The target is an ArdB family antirestriction protein from Yersinia.

Target sequence: MTNLANNIQTASTVTAIKVPNYQRMDIFPLLFGARHIKGEALIYGHMRKFCTAYNGGHWVIFRLSNGGAYLRPDMETARMGVTSNYFDAEISGDAAGIIVTLYALNVLMWEASGNDNEVLLQRLTNNYDWLKDYASEHSERGFIYRAID

Starting minibinder: SDDDEVLVFVRDRRGRYYAYRVPRRKAEVVASLLRRNPNAAPFPGSQGREVEPEEVEDDDRNVYIVRKV

A model of the two together, with the target as the first chain:
Amino acid sequence: MTNLANNIQTASTVTAIKVPNYQRMDIFPLLFGARHIKGEALIYGHMRKFCTAYNGGHWVIFRLSNGGAYLRPDMETARMGVTSNYFDAEISGDAAGIIVTLYALNVLMWEASGNDNEVLLQRLTNNYDWLKDYASEHSERGFIYRAID
Amino acid sequence: SDDDEVLVFVRDRRGRYYAYRVPRRKAEVVASLLRRNPNAAPFPGSQGREVEPEEVEDDDRNVYIVRKV
């Protein structure tokens, strides 16, 4: 790629594909490894913590073209508050899902590091970085990055 | 010993400094995690102790100084 095509770098865009409900059991181990039960609970727990209006519901799973994945709540918008980051904003359900998936991954990364589980840590780190790459081109990237800082 | 504790210093977005005491063998991994998201993954022992800027050491026993803008 030459300098005349520098803006093409944004065209190497990560895409997301909705995962059919019957394949959901395959995604959680891919995303969280052996800790997938806690990983899923962490997603829902962070959503409850960050969004007082959230009261459950069906979540849609997305696979990313770079190898990652994330979950999206069935909400058009969500008022998300992350007090430690001084973040409080109305964002899309899609952005909310990305945020809470990143938080769940990060919690498990710290857990894996504390247990000296290098294989799991690498899997979680790859998924975290892949999802952040997708988020970097998201229309709400500014909100997402502030929420996870 | 290789289990001797070292300090990893972090400056957050609001200009506050934190020190994390970690075994030397884990300092690189912890610094890597802190660069990614220092405020997102609390677990016992993972939260840093807030320090004054003058306490940020620059000697041979410090492993990393991580700055968030």

All structures and binding effects here are computed estimates that experiments would have to confirm.

The first candidate changed the binder's arginine 16 to lysine, arginine 36 to lysine and lysine 68 to glutamate, and the starting design, as baseline, was predicted to remain the better binder. In helix 1, Arg36 had lain against the target's Tyr128 and formed a salt bridge with Asp129; on strands, Arg16 had grazed Tyr86 and Lys68 had paired with Asp149. The candidate could not be placed reliably, though glutamate would plausibly repel Asp149.

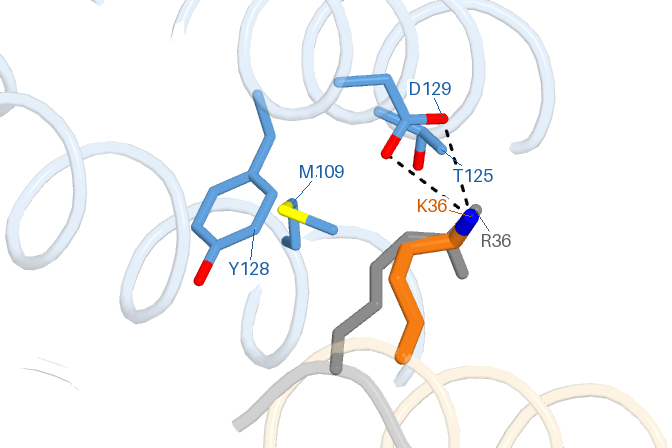
Arginine 36 to lysine near the target's Tyr128 and Asp129, with the old side chain gray, the new one orange and target residues blue. The close-ups each come from a single predicted structure, whose polar contacts are dashed; a bond that most other predictions lack is treated as absent in the text.

Leucine 33 to asparagine, leucine 34 to phenylalanine and serine 46 to alanine made a worse predicted binder. All three original residues had touched the target's Trp110, and Leu33 also met Met109. No dependable pose emerged, but polar asparagine may have suited this greasy patch poorly.

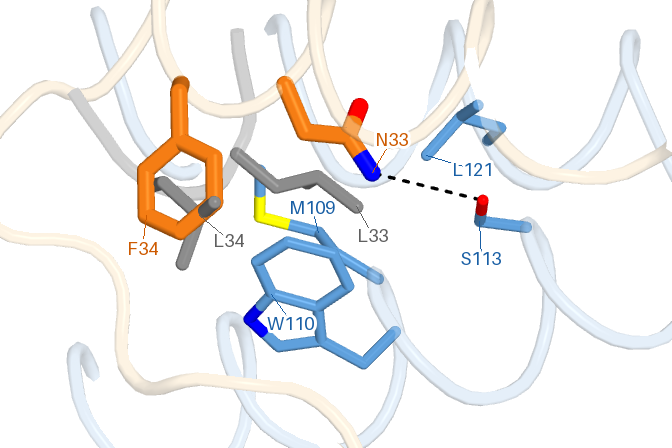
Leucine 33 to asparagine and leucine 34 to phenylalanine near the target's Met109 and Trp110.

Binding was evaluated for leucine 34 to tryptophan, which helped greatly in the prediction. The new helix 1 side chain only brushed the target's Trp110, where leucine had packed, so direct contact did not explain the gain. The binder may have settled differently: its Tyr20 replaced its Phe43 against Trp110, its Asn37 reached Tyr103, and its Arg36 gained a backbone hydrogen bond with Tyr128. This became the baseline.

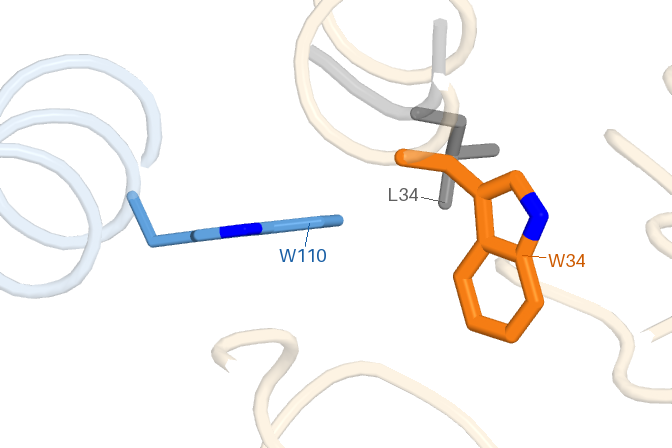
Leucine 34 to tryptophan beside the target's Trp110.

The sequence containing leucine 33 to phenylalanine, asparagine 39 to leucine and alanine 40 to aspartate was predicted to bind much more loosely. In helix 2, Asn39 had hydrogen-bonded to the target's Ser84 and the backbone of Asp149, while Ala40 rested on Asn106. The new arrangement was uncertain, but a leucine side chain cannot form hydrogen bonds.

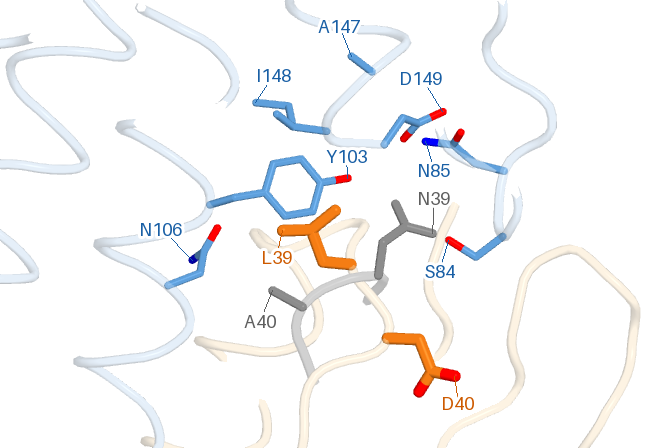
Asparagine 39 to leucine and alanine 40 to aspartate, overlaid on the earlier pose near the target's Ser84, Asn106 and Asp149.

Tyrosine 20 to leucine, asparagine 39 to glycine and proline 42 to arginine sharply weakened modelled binding. The binder's Tyr20, on strand 2, and Pro42, in helix 2, had both leaned on the target's Trp110; neither replacement held a lasting contact. Gly39 merely skimmed its former hydrogen-bond partners. Any of these losses could have mattered.

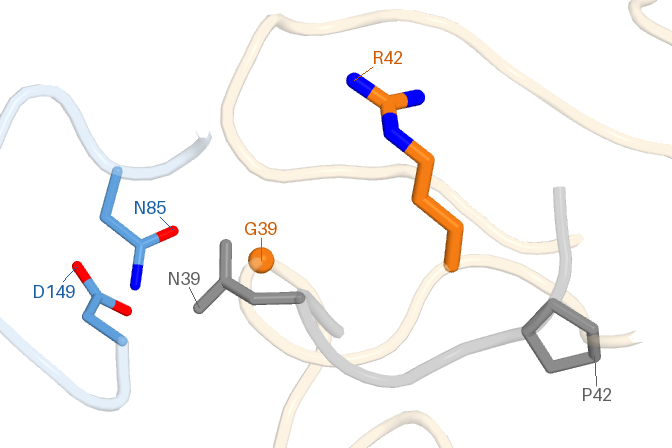
Asparagine 39 to glycine and proline 42 to arginine near the target's Asn85 and Asp149, with the old binder overlaid on the new pose.

My read on arginine 14 to lysine, lysine 26 to glutamate and alanine 40 to valine was a probable large loss in predicted affinity. The binder's loop residue Arg14 had contacted the target's Thr83 and Tyr86, and Lys26, in helix 1, had bonded to the Ser113 backbone and paired with Asp116. No trustworthy pose resulted, though reversing the charge beside Asp116 was a likely liability.

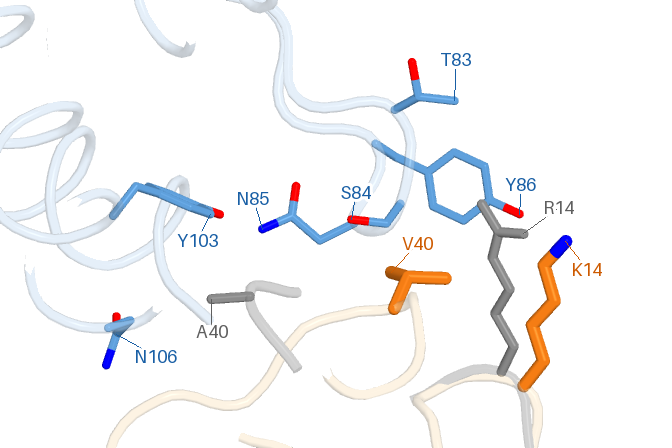
Alanine 40 to valine and arginine 14 to lysine, overlaid on the earlier pose near the target's Asn106 and Tyr86.

Against valine 30 to arginine, leucine 33 to valine and asparagine 37 to tryptophan, the baseline was predicted to bind far better. Val30, in helix 1, had packed against the target's Trp110, and Asn37, in the following loop, against Tyr103 and Ile148. With placement unresolved, added charge, shorter reach and extra bulk all remained suspects.

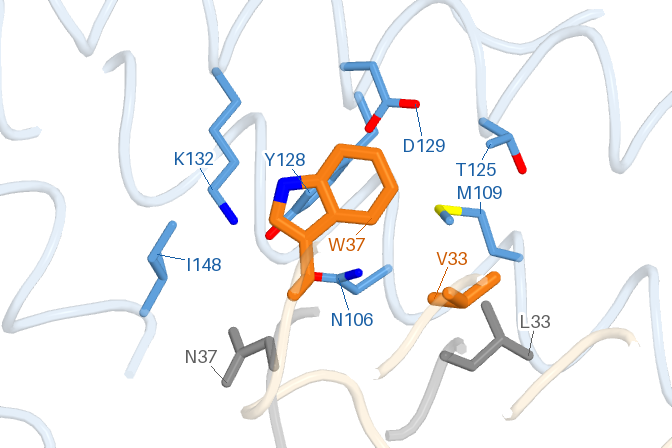
Asparagine 37 to tryptophan and leucine 33 to valine, overlaid on the earlier pose near the target's Met109, Tyr128 and Ile148.

Alanine 40 to serine, aspartate 59 to proline and lysine 68 to arginine gave a much worse predicted binder, with no reliable pose. Only Ala40 had kept a steady contact, with the target's Asn106, so the interface explained little. Proline might have strained the binder's loop at 59.

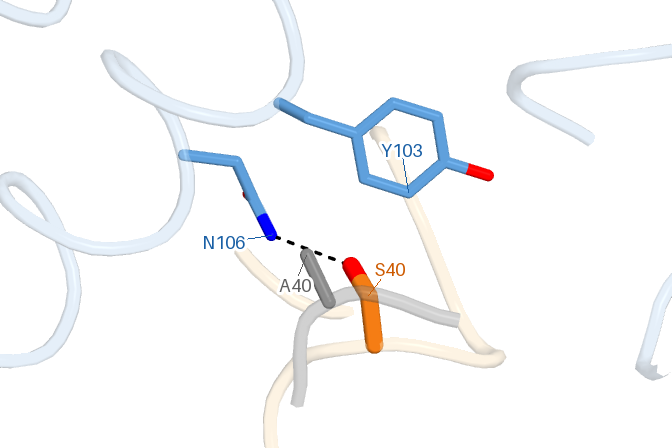
Alanine 40 to serine near the target's Tyr103 and Asn106.

Next came arginine 13 to proline, valine 30 to methionine and asparagine 37 to glutamate, which badly hurt computed binding. The binder's loop residue Arg13 had formed a salt bridge with the target's Asp149, which proline cannot do. The pose was doubtful, but glutamate may also have been unwelcome beside Tyr103 and Ile148.

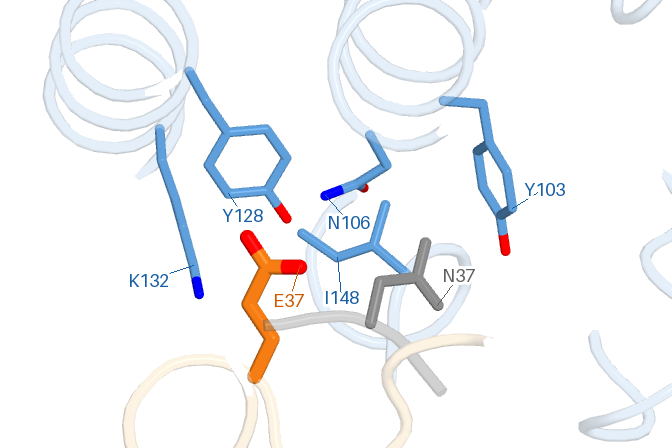
Asparagine 37 to glutamate, overlaid on the earlier pose near the target's Tyr103 and Ile148.

The candidate with arginine 14 to threonine, leucine 33 to alanine and proline 42 to methionine was expected to bind far less tightly. It found no convincing position. Alanine would probably cover less of the target's Met109 and Trp110 than leucine had, though this edit was not isolated.

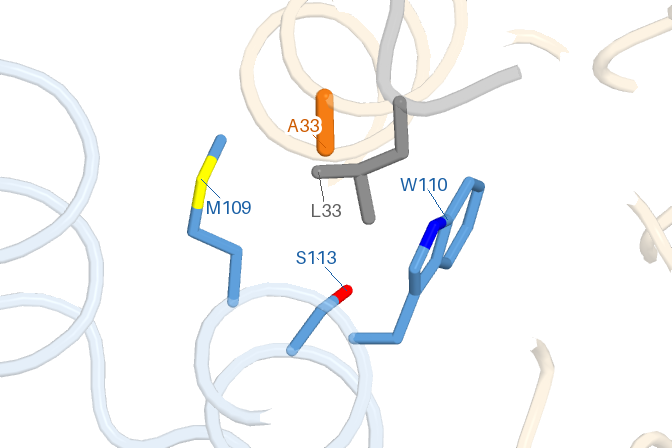
Leucine 33 to alanine near the target's Met109 and Trp110.

Valine 30 to asparagine greatly weakened predicted binding. This edit alone left the pose uncertain, suggesting that the target's Trp110 preferred valine's compact hydrocarbon to an amide, which is costly to strip of water.

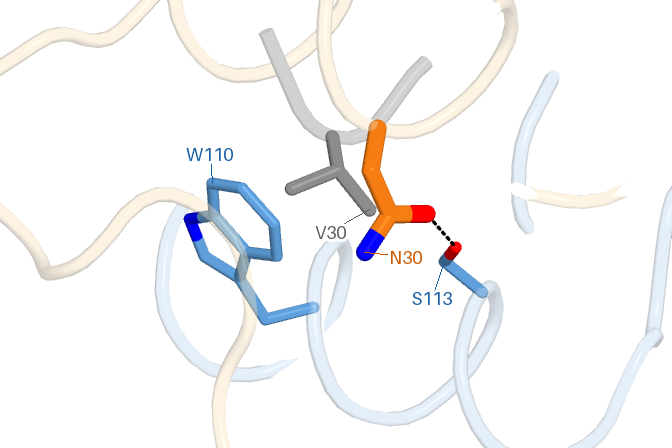
Valine 30 to asparagine near the target's Trp110 and Ser113.

For asparagine 37 to serine, proline 38 to arginine and asparagine 39 to histidine, the forecast was a steep loss in affinity. Pro38, starting helix 2, had only grazed the target's Asp149, but its neighbours had packed against Tyr103, and Asn39 supplied hydrogen bonds. Without a credible pose, disruption of these contacts remained a guess.

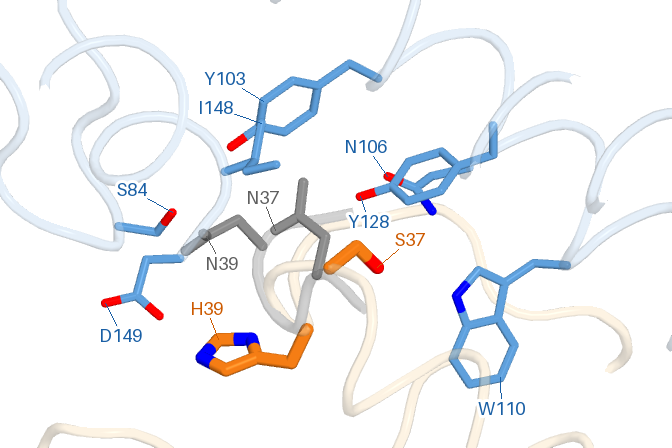
Asparagine 39 to histidine and asparagine 37 to serine, overlaid on the earlier pose near the target's Ser84, Tyr103 and Ile148.

With lysine 26 to tryptophan, leucine 33 to phenylalanine and lysine 68 to arginine, the baseline was predicted to remain far ahead. The candidate's placement was unclear, but tryptophan could not replace lysine's salt bridge to the target's Asp116.

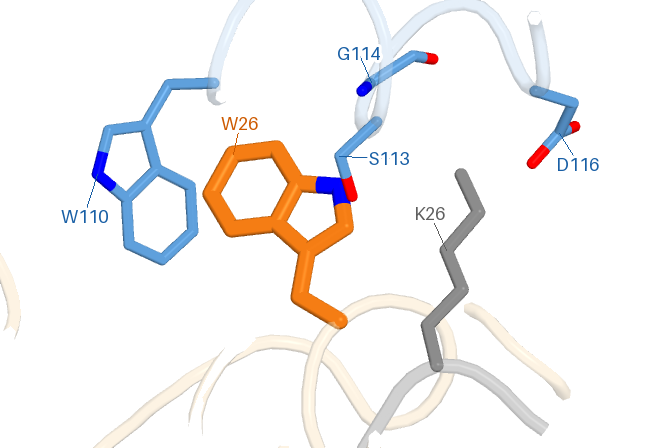
Lysine 26 to tryptophan near the target's Ser113 and Asp116.

Arginine 13 to histidine, asparagine 37 to methionine and proline 42 to arginine made a better predicted binder. Met37 kept asparagine's contacts with the target's Tyr103 and Ile148 and added Leu102, Asn106 and Tyr128, as might suit a flexible, nonpolar chain in a largely hydrophobic pocket. Arg42 left Trp110 for Ser84 and the Asp149 backbone, while His13 gave up the Asp149 salt bridge. Credit could not be divided, and all three entered the baseline.

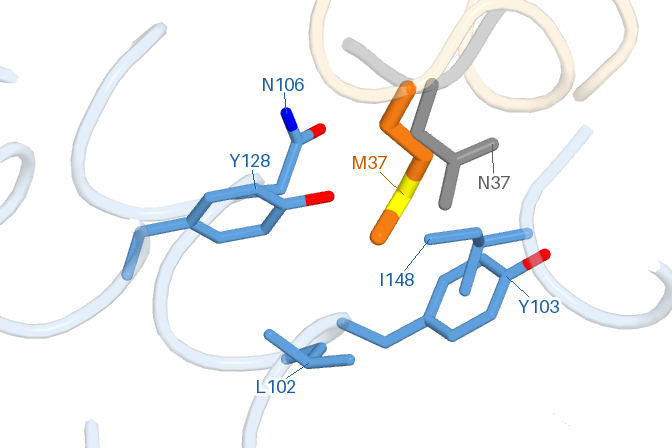
Asparagine 37 to methionine among the target's Leu102, Tyr103, Asn106, Tyr128 and Ile148.

Binding was evaluated for arginine 14 to tyrosine, tyrosine 20 to phenylalanine and alanine 40 to serine, which together helped in the model. Arg14 had by now only skimmed the target's Asn85; Tyr14 packed against Asn85, Tyr86 and Asp149, hydrogen-bonding to the Asn85 backbone and to Asp149. Phe20 kept a ring on Trp110, and Ser40 added a hydrogen bond to it. Serine's earlier poor showing may therefore have reflected its context. All three were carried forward.

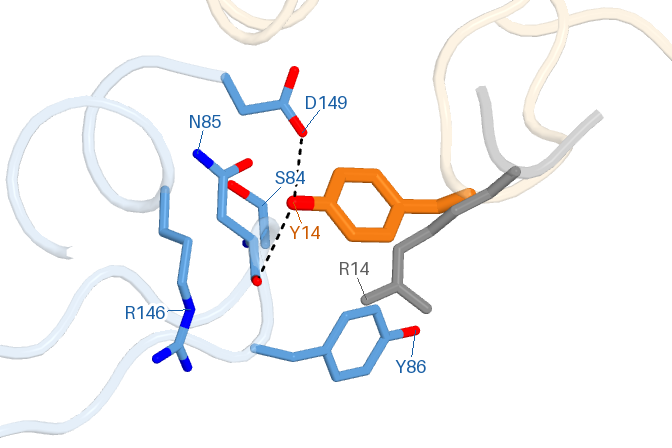
Arginine 14 to tyrosine near the target's Asn85, Tyr86 and Asp149.

The sequence containing phenylalanine 20 to aspartate was predicted to bind much more loosely. Like leucine before it, aspartate lost touch with the target's Trp110, implying that this position needed an aromatic ring. The binder's Trp34 now packed there, apparently without compensating.

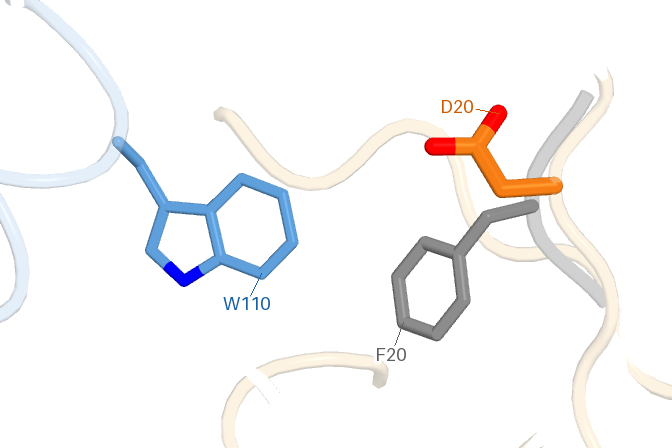
Phenylalanine 20 to aspartate beside the target's Trp110.

Phenylalanine 20 to tyrosine, arginine 36 to threonine and methionine 37 to tyrosine strongly weakened modelled binding. Tyr20 still met the target's Trp110, but Thr36 lost arginine's contacts, including the Asp129 salt bridge. The binder shifted, and Tyr37, perhaps too rigid for methionine's pocket, lay against Met109, Thr125, Tyr128 and Asp129. Its hydrogen bond to Asp129 evidently did not suffice.

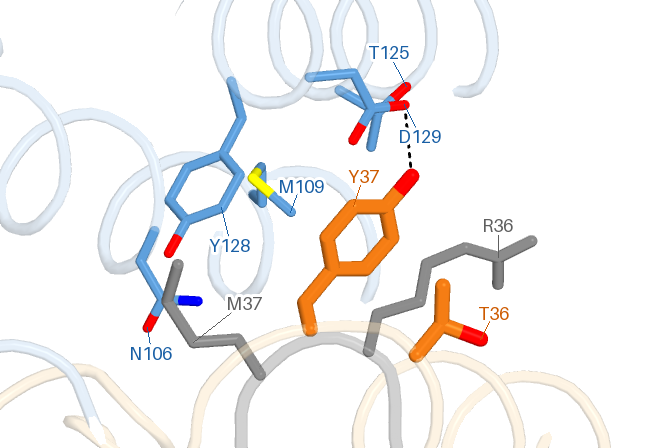
Methionine 37 to tyrosine and arginine 36 to threonine near the target's Tyr128 and Asp129, with the old binder overlaid on the new pose.

My read on arginine 16 to leucine was a probable loss in predicted affinity. Leucine could not keep arginine's hydrogen bond to the target's Ser84 backbone, and the binder's Tyr14 also lost Asp149, suggesting that Arg16 helped steady the adjoining loop.

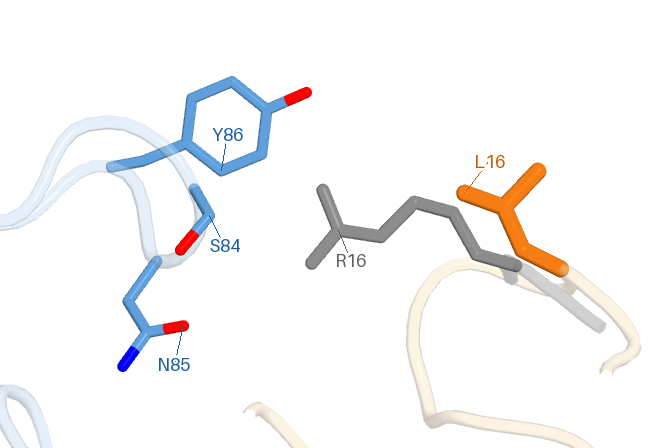
Arginine 16 to leucine near the target's Ser84, Asn85 and Tyr86.

Set against arginine 36 to tyrosine, methionine 37 to serine and asparagine 39 to tyrosine, the baseline was predicted to be much the better binder. Tyr36 traded the salt bridge with the target's Asp129 for a hydrogen bond. Ser37 bonded to the Ile148 backbone but lost methionine's packing, and Tyr39 exchanged asparagine's hydrogen-bond network for a bond to Lys49. The new bonds apparently could not offset these losses.

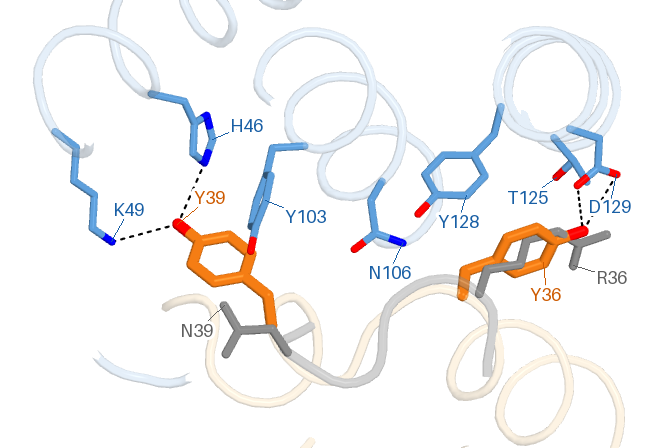
Arginine 36 to tyrosine and asparagine 39 to tyrosine near the target's Lys49, Tyr103, Tyr128 and Asp129.

The best design carried His13, Tyr14, Phe20, Trp34, Met37, Ser40 and Arg42. Its modelled interface was confident, and its predicted binding far exceeded the starting design's.

Final sequence: SDDDEVLVFVRDHYGRYYAFRVPRRKAEVVASLWRRMPNSARFPGSQGREVEPEEVEDDDRNVYIVRKV

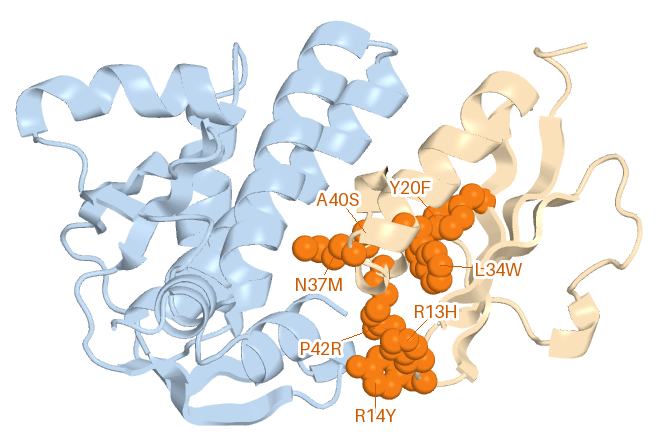
The final complex, with the target pale blue, the binder pale orange and side chains differing from the start as orange spheres.

The predictions favored surrounding the target's Trp110 with an aromatic ring at binder position 20, nonpolar Val30, Leu33 and Phe43, and a small hydrogen-bonding Ser40. Trp34 helped greatly, probably indirectly. Flexible Met37 suited the pocket around the target's Tyr103, Tyr128 and Ile148. Along the target's Ser84 to Tyr86 and Asp149, the binder's Tyr14, Arg16 and Asn39 supplied hydrogen bonds, while its Lys26 and Arg36 offered positive charges to Asp116 and Asp129.

The clearest things to avoid, each tested alone, were aspartate at 20, asparagine at 30 and leucine at 16. Replacing the binder's Lys26, Leu33, Arg36 or Asn39 was also disfavored in every prediction, though always alongside other edits.